# Designing a nanobody against a DUF4259 protein

The target was a DUF4259 domain-containing protein from a Deltaproteobacteria bacterium.

Target sequence: MGAWGEGPFDNDRALDWLGDLASAPDLGFIREALALAVGDPDAPEYLDSADAAAAIAAAEIVAALQGYARFPLPDNAVKWLMDHCELPGGPLVPLAREAVTRVLTSSELQELWAESATYEAWKAETEGLLRRLVAP

Starting nanobody, numbered sequentially along the chain: QVQLQESGGGLVQAGGSLRLSCAASGSIYILKAAGWYRQAPGKEREQVAGIFGRGLTYYADSVKGRFTISRDNDTVYLQMNSLKPEDTAVYYCAAKVRLSSPSSKVPEYWGQGTQVTVSS

Predicted starting complex, target first:
């Protein structure tokens, strides 16, 4: 997966996912990315870096809907949020927290970053997202 | 109810500047998002700039680097620099607001528009 920084949108997968979000009329596309990352606890599967990156991107949108957006966000994320800020992100917060926690603890994305000199920067960024996902 | 009123439009020569303002009347608890839209004769309305939450901004490619959206409380501004004849349009502000803290509804309001004319 192509990445050029530690931020949630500093990679090709997150930007591709965000491009697909542009046409989403509701929270379904966001919920799907989060649910995929959480998976089935009775049949755990390996969480690859692409699905983890999409889940982090989805969780950033949930945080923004709840008033805790990171700065900056890509232009098309801001446009989607302006167009859909009436959608109720609160019910997705628990799922988003679970997805981000899994990315942090048991994902290919975490494993790849753990071998990088900038791992602590990525971890801090992703833990910051978890803190911005305030339980309703 | 909330009413939006645009001001600051007018006639300006190409290369000039204008500053549009959008004032809200009525009670607003939270301004969730606001934007400027424009419609030229015979064309569909397009969003030219927007602001979400605490200051995340969006700009259409045609105005990036020339236009700046900002807000001060419930007043939204559009600073338009290096204006071109193709910027000629009626400009509208729109806002999505929460009216009270117990309500989850986020109604949208539109202004009546202000004419901007850029002469060559």
């Amino acid at each position: 997966m192509g990445a050029w920084g530690e931020g949630p949108f500093d990679n090709d997968r997150a930007l591709d996912w965000l491009g697909d979000l542009a046409s989403a009329p509701d929270l379904g596309f966001i919920r799907e990315a989060l649910a995929l990352a959480v998976g089935d606890p009775d049949a755990p599967e390996y969480l690859d870096s692409a699905d983890a990156a999409a889940a982090i991107a989805a969780a950033e949108i949930v945080a923004a809907l709840q008033g805790y957006a990171r700065f900056p966000l890509p232009d098309n994320a801001v446009k989607w949020l302006m167009d859909h800020c009436e959608l109720p992100g609160g019910p997705l917060v628990p799922l988003a927290r679970e997805a981000v926690t899994r990315v942090l603890t048991s994902s290919e994305l975490q494993e790849l970053w753990a071998e990088s000199a900038t791992y602590e920067a990525w971890k801090a960024e992703t833990e910051g997202l978890l803190r911005r996902l305030v339980a309703p | 109810q909330v009413q939006l009123q645009e001001s600051g439009g007018g006639l300006v020569q190409a290369g000039g500047s204008l500053r549009l303002s959008c004032a809200a009347s009525g009670s607003i608890y939270i301004l969730k998002a606001a934007g400027w839209y424009r419609q030229a004769p015979g064309k569909e309305r397009e969003q030219v700039a927007g602001i979400f939450g605490r200051g995340l901004t969006y700009y259409a490619d045609s105005v990036k680097g020339r236009f700046t959206i900002s807000r001060d409380n419930d007043t939204v501004y559009l600073q338009m620099n290096s204006l071109k004849p193709e910027d000629t349009a009626v400009y509208y502000c729109a806002a999505k607001v929460r009216l009270s803290s117990p309500s989850s509804k986020v109604p949208e309001y539109w202004g009546q528009g202000t004419q901007v004319t850029v002469s060559s």

All structures and binding effects here are model predictions, and experiments might show otherwise.

## 1. Phe52→Leu

The binder's Phe52, in CDR2, packed against target Ala64, Leu81, Met82 and Cys85. When Phe52→Leu was introduced into the starting design, our first reference, predicted binding was greatly weakened. No reliable pose emerged. Leucine is hydrophobic too, but probably could not fill the space of a broad, flat ring.

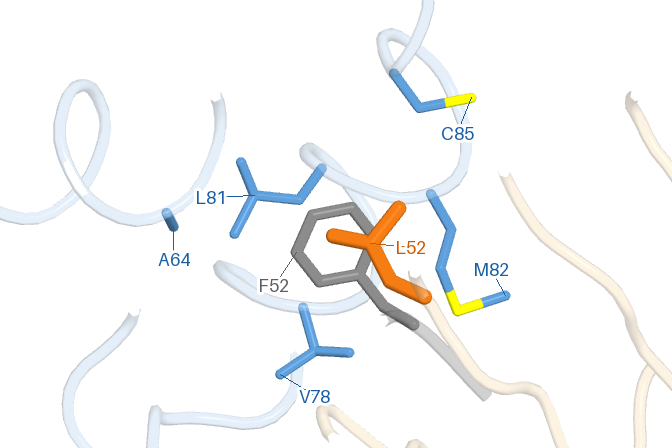
Phe52→Leu near target Ala64, Leu81, Met82 and Cys85, with the old side chain gray, the new one orange and target residues blue. Dashes in these pictures mark polar contacts in a single prediction; only those that persist from model to model count as bonds in the text.

## 2. Tyr58→Asp

Tyr58, also in the binder's CDR2, lay against target Asp75, Lys79 and Met82. Modelling Tyr58→Asp suggested far poorer binding. The mutant could not be placed with confidence. Aspartate might have paired with Lys79, but lost nonpolar surface and repulsion from Asp75 plausibly mattered more.

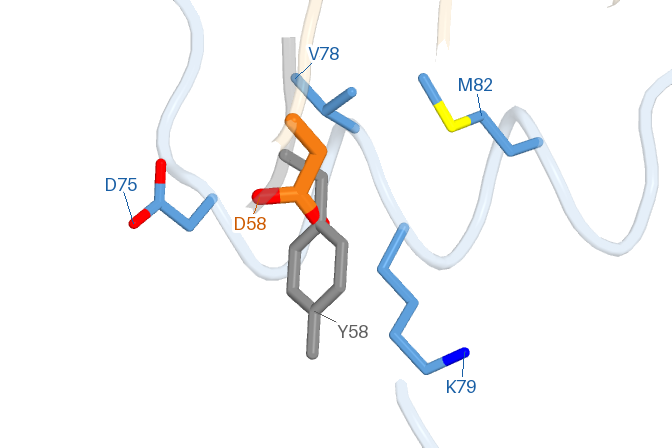
Tyr58→Asp beside target Asp75, Val78, Lys79 and Met82.

## 3. Thr57→Ser

The binder's Thr57, in CDR2, only grazed target Asp75 and Val78. Thr57→Ser was expected to weaken binding sharply. No dependable pose was found. Such light contacts do not explain the loss of a methyl group costing so much; threonine's branching may have steadied the backbone.

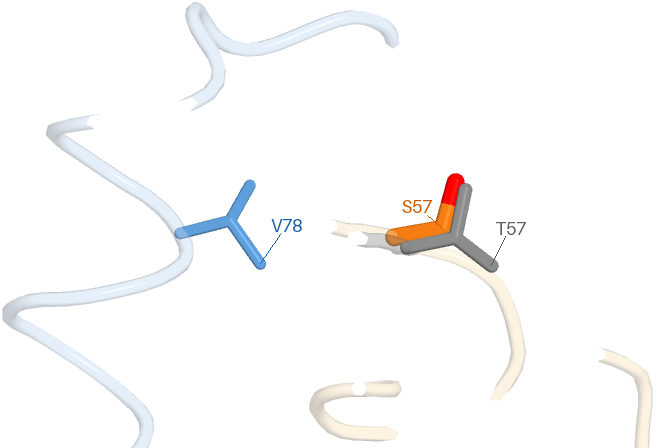
Thr57→Ser near target Val78.

## 4. Gly50→Ala

Gly50, at the base of the binder's CDR2, brushed target Met82. The Gly50→Ala mutant was predicted to bind much less avidly than the reference. Its position on the target was uncertain. Even a methyl group may have crowded Met82 or the surrounding binder residues.

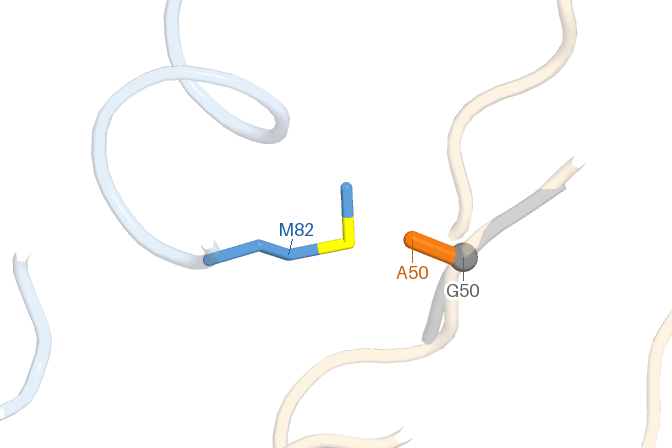
Gly50→Ala by target Met82, with the mutant laid onto the earlier pose.

## 5. Phe52→Lys

The reference still had Phe52 against target Ala64, Leu81, Met82 and Cys85. In terms of predicted binding, Phe52→Lys made the binder far inferior. No convincing complex formed. Besides losing the ring, the mutant would presumably have had to bury a charge among nonpolar side chains.

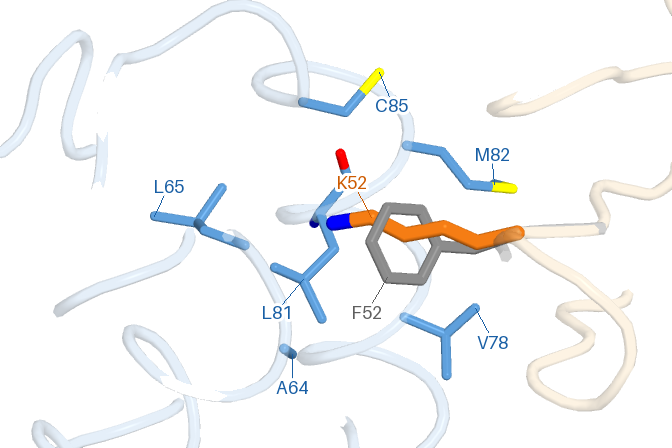
Phe52→Lys, laid onto the earlier pose, among target Ala64, Leu65, Val78, Leu81, Met82 and Cys85.

## 6. Lys96→Trp

The binder's Lys96, in CDR3, hydrogen-bonded to the backbone of target Met82 and Asp83, rested on Cys85 and formed a salt bridge with Glu86. Lys96→Trp was likely a major setback. The pose became unreliable. Exposed carbonyls at the end of a helix suit a positive charge, as does a nearby glutamate, and a bulky, neutral indole probably satisfied neither.

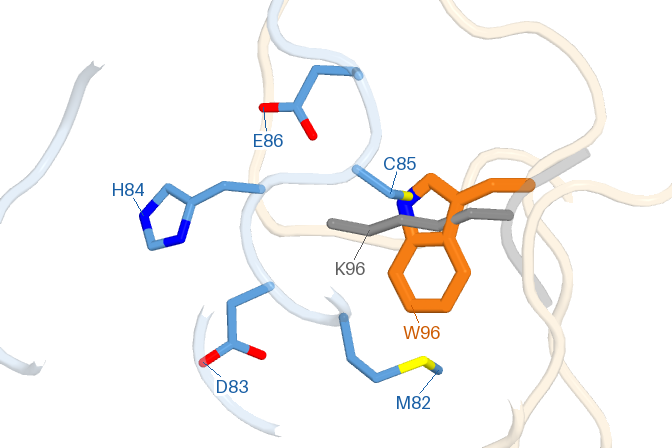
Lys96→Trp beside target residues Met82 through Glu86.

## 7. Ile51→Thr

Ile51, in the binder's CDR2, made only glancing contact with target Met82. With Ile51→Thr introduced into the reference, computed binding was weakened. Threonine kept that light touch, while binder Leu56 traded contact with target Pro72 for Ala69. This shift suggests that Ile51 helped position the loop.

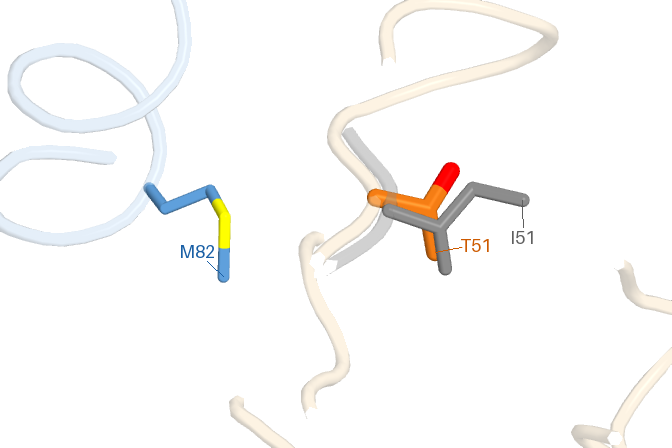
Ile51→Thr near target Met82.

## 8. Ala33→Trp

The binder's Ala33, in CDR1, sat against target Met82. Modelling Ala33→Trp suggested much poorer binding. No trustworthy pose remained. Where a methyl group already reached the target, there was probably no room for an indole.

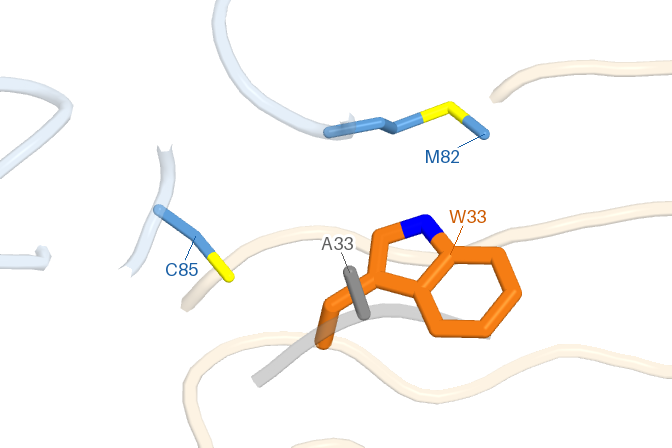
Ala33→Trp next to target Met82 and Cys85.

## 9. Leu56→Met

Leu56, in the binder's CDR2, rested on target Phe71, Pro72, Leu73 and Val78. Leu56→Met was expected to weaken binding severely. The mutant found no well-defined placement. Methionine's longer, more flexible chain may have fitted poorly against this target loop, despite its similar hydrophobicity.

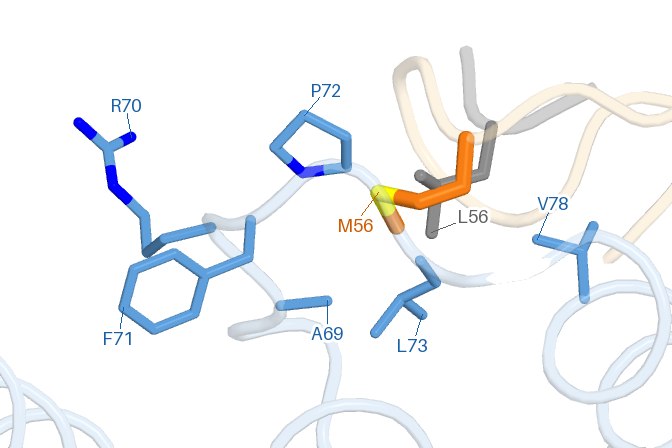
Leu56→Met beside target Ala69 through Leu73, and Val78.

## 10. Leu56→Asn

The reference's Leu56 made only packing contacts, with target Phe71, Pro72, Leu73 and Val78. The Leu56→Asn mutant was predicted to bind far more avidly, and it became the reference.

Asn56 hydrogen-bonded to the backbone of target Arg70 and Leu73 while still packing on Leu73 and Val78. Binder Lys32 also gained a hydrogen bond to the target's Cys85 backbone. Asparagine is shaped much like leucine, but its amide both donates and accepts hydrogen bonds, which probably satisfied backbone groups that leucine could only cover.

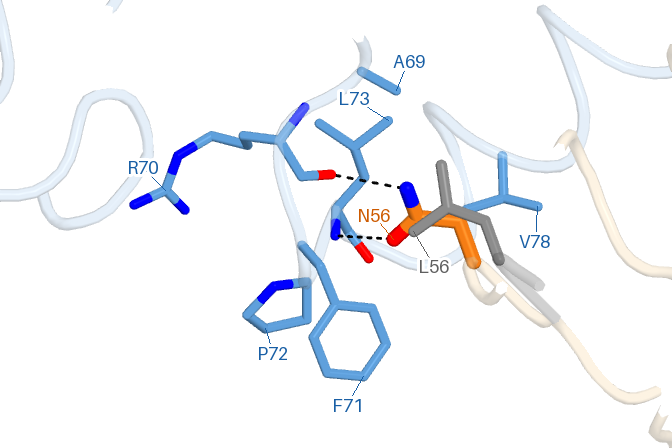
Leu56→Asn beside target Ala69 through Leu73, and Val78.

## 11. Val106→Lys

The binder's Val106, in CDR3, packed against target Glu86. For predicted binding, Val106→Lys left the binder far inferior to the reference. Although a salt bridge might have seemed within reach, Lys106 made no lasting target contact. The flexible chain presumably favored solvent, giving up valine's packing for nothing.

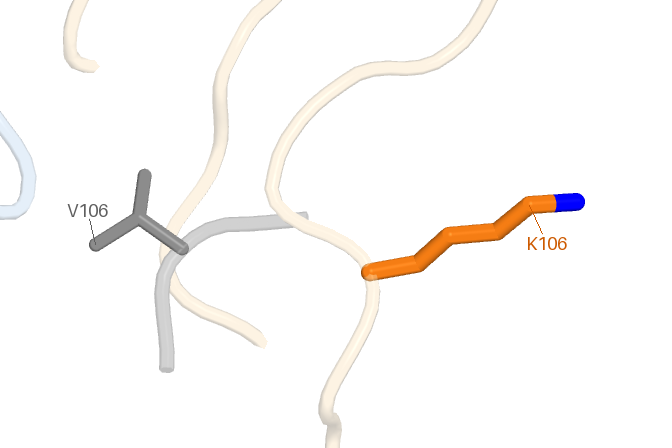
Val106→Lys, with the old binder laid onto the new pose and no target residue close enough to draw.

## 12. Tyr58→Ile

In the current reference, Tyr58 touched target Asp75, Val78 and Lys79. Tyr58→Ile was likely an improvement, and it was carried into a new reference.

Ile58 kept those contacts and added target Met82. The prediction improved even though hydrogen bonds were lost from binder Lys32 to the target's Cys85 backbone and from binder Gln47 to target Lys79. Taken with the aspartate mutant, this suggested that the helix face wanted compact, nonpolar packing and did not require a ring.

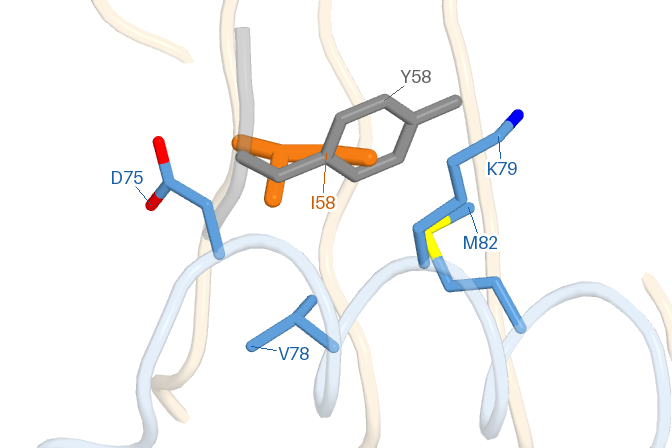
Tyr58→Ile against target Asp75, Val78, Lys79 and Met82.

## 13. Lys32→Arg

The binder's Lys32, in CDR1, now hydrogen-bonded to the backbone of target Leu65 and packed on Cys85. When Lys32→Arg was introduced, predicted binding was essentially unchanged, so lysine stayed. Arginine kept these contacts and added a hydrogen bond to the Cys85 backbone. That bond may merely have replaced one to water.

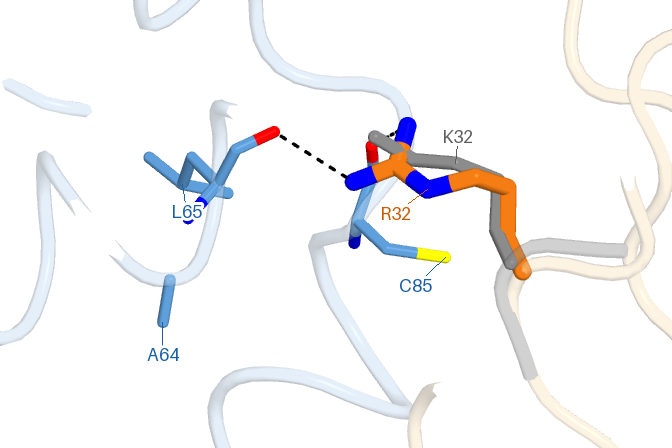
Lys32→Arg near target Ala64, Leu65 and Cys85.

## 14. Gly55→Val

Gly55, in the binder's CDR2, skimmed target Phe71. Modelling Gly55→Val suggested little change in binding, and glycine was retained. Valine did pack on Phe71, but any benefit may have been offset by strain in a loop better suited to glycine.

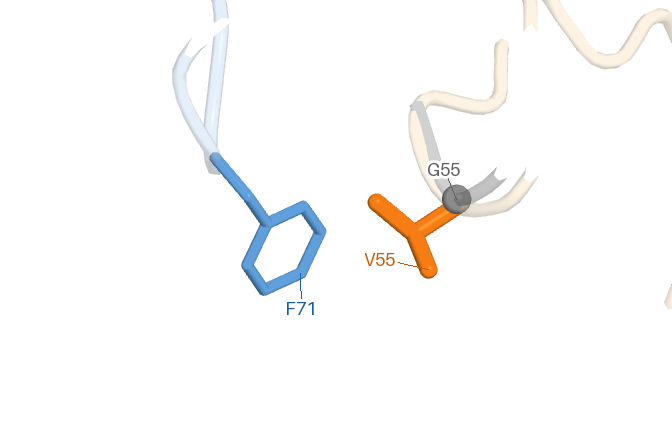
Gly55→Val beside target Phe71.

## 15. Ser103→Arg

The binder's Ser103, in CDR3, had no persistent contact with the target. Ser103→Arg was expected to leave binding about as it was, and it was not adopted. Arginine found no stable partner either, so the position probably faced solvent.

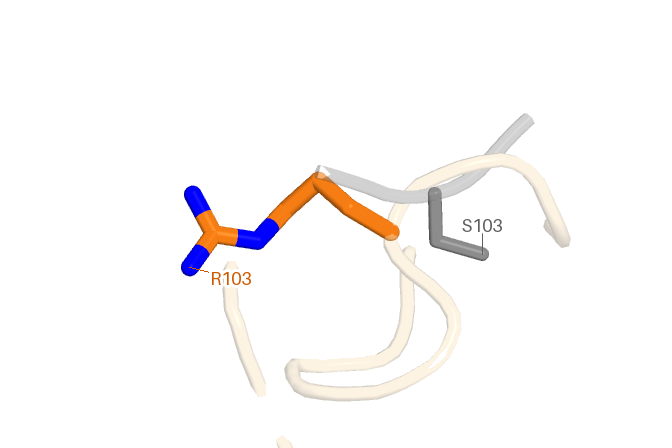
Ser103→Arg, with no target residue near enough to draw.

## 16. Phe52→Ile

In this reference, Phe52 packed on target Ala64, Leu81 and Met82. The Phe52→Ile mutant was predicted to bind much less avidly. Ile52 touched Val78, Leu81 and Met82 but no longer reached Ala64, and binder Ile58 lost its contact with Met82. As with leucine and lysine, an aliphatic chain apparently could not replace the ring's shape.

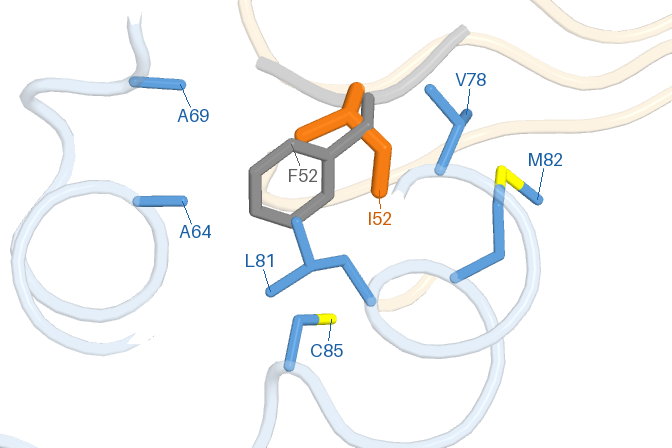
Phe52→Ile among target Ala64, Val78, Leu81, Met82 and Cys85.

## 17. Asn56→Trp

The binder's Asn56 hydrogen-bonded to the backbone of target Arg70 and Leu73 and packed on Leu73 and Val78. In terms of modelled binding, Asn56→Trp made the binder far inferior to the reference. No credible pose was obtained. Tryptophan lacked the amide and, like methionine, probably reached too far for this site.

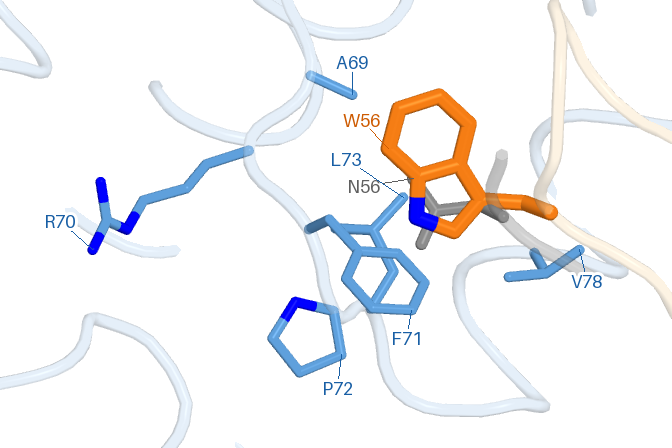
Asn56→Trp beside target Ala69 through Leu73, and Val78.

## 18. Val106→Lys

This mutation was repeated with Ile58 in place, where binder Val106 still lay against target Glu86. Val106→Lys was likely a large setback. Lysine again held no consistent target contact. Binder Lys96 already paired with Glu86, so another positive charge may have had little to gain there.

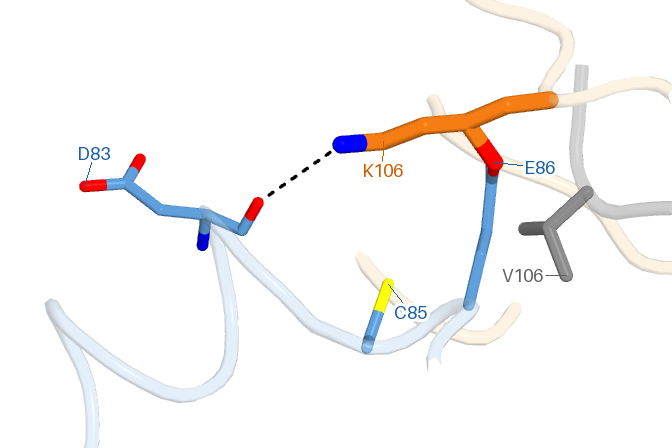
Val106→Lys near target Asp83, Cys85 and Glu86.

## What the target wants from a binder

The best design combined Leu56→Asn and Tyr58→Ile. It had a confidently modelled interface and was predicted to bind far better than the start.

Final sequence: QVQLQESGGGLVQAGGSLRLSCAASGSIYILKAAGWYRQAPGKEREQVAGIFGRGNTIYADSVKGRFTISRDNDTVYLQMNSLKPEDTAVYYCAAKVRLSSPSSKVPEYWGQGTQVTVSS

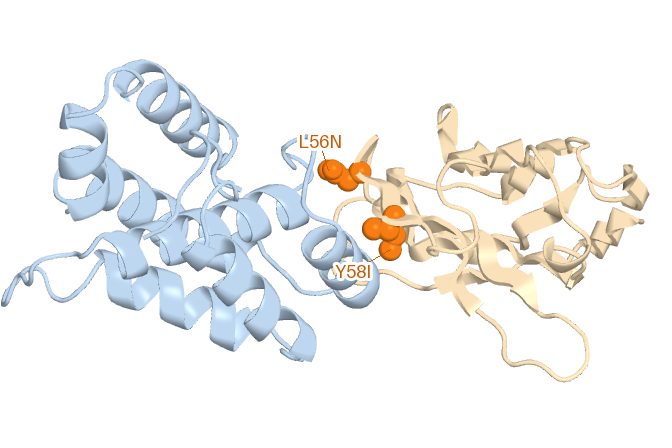
The final complex, with the target pale blue, the binder pale orange and the Asn56 and Ile58 side chains as orange spheres.

The predictions favored nonpolar packing around target Met82: the binder's aromatic Phe52, also reaching target Ala64 and Leu81, a compact Ile58 along the helix, and small residues at binder positions 33 and 50. Beside this patch they favored polar side chains that met the target's backbone, notably Asn56 at the Arg70–Leu73 loop and Lys96 at the helix end, where it also paired with target Glu86. Lysine and arginine served about equally at binder position 32. Binder Lys64 formed a salt bridge with target Asp75, but its importance went untested.

The predictions disfavored replacing the binder's Phe52 ring, adding bulk at positions 33, 50, 56 or 96, and placing aspartate at 58 or lysine at 106. They also favored keeping Ile51 and Thr57, although these hardly touched the target. Extra contacts at the edges, from binder positions 32 and 55, brought no clear predicted gain.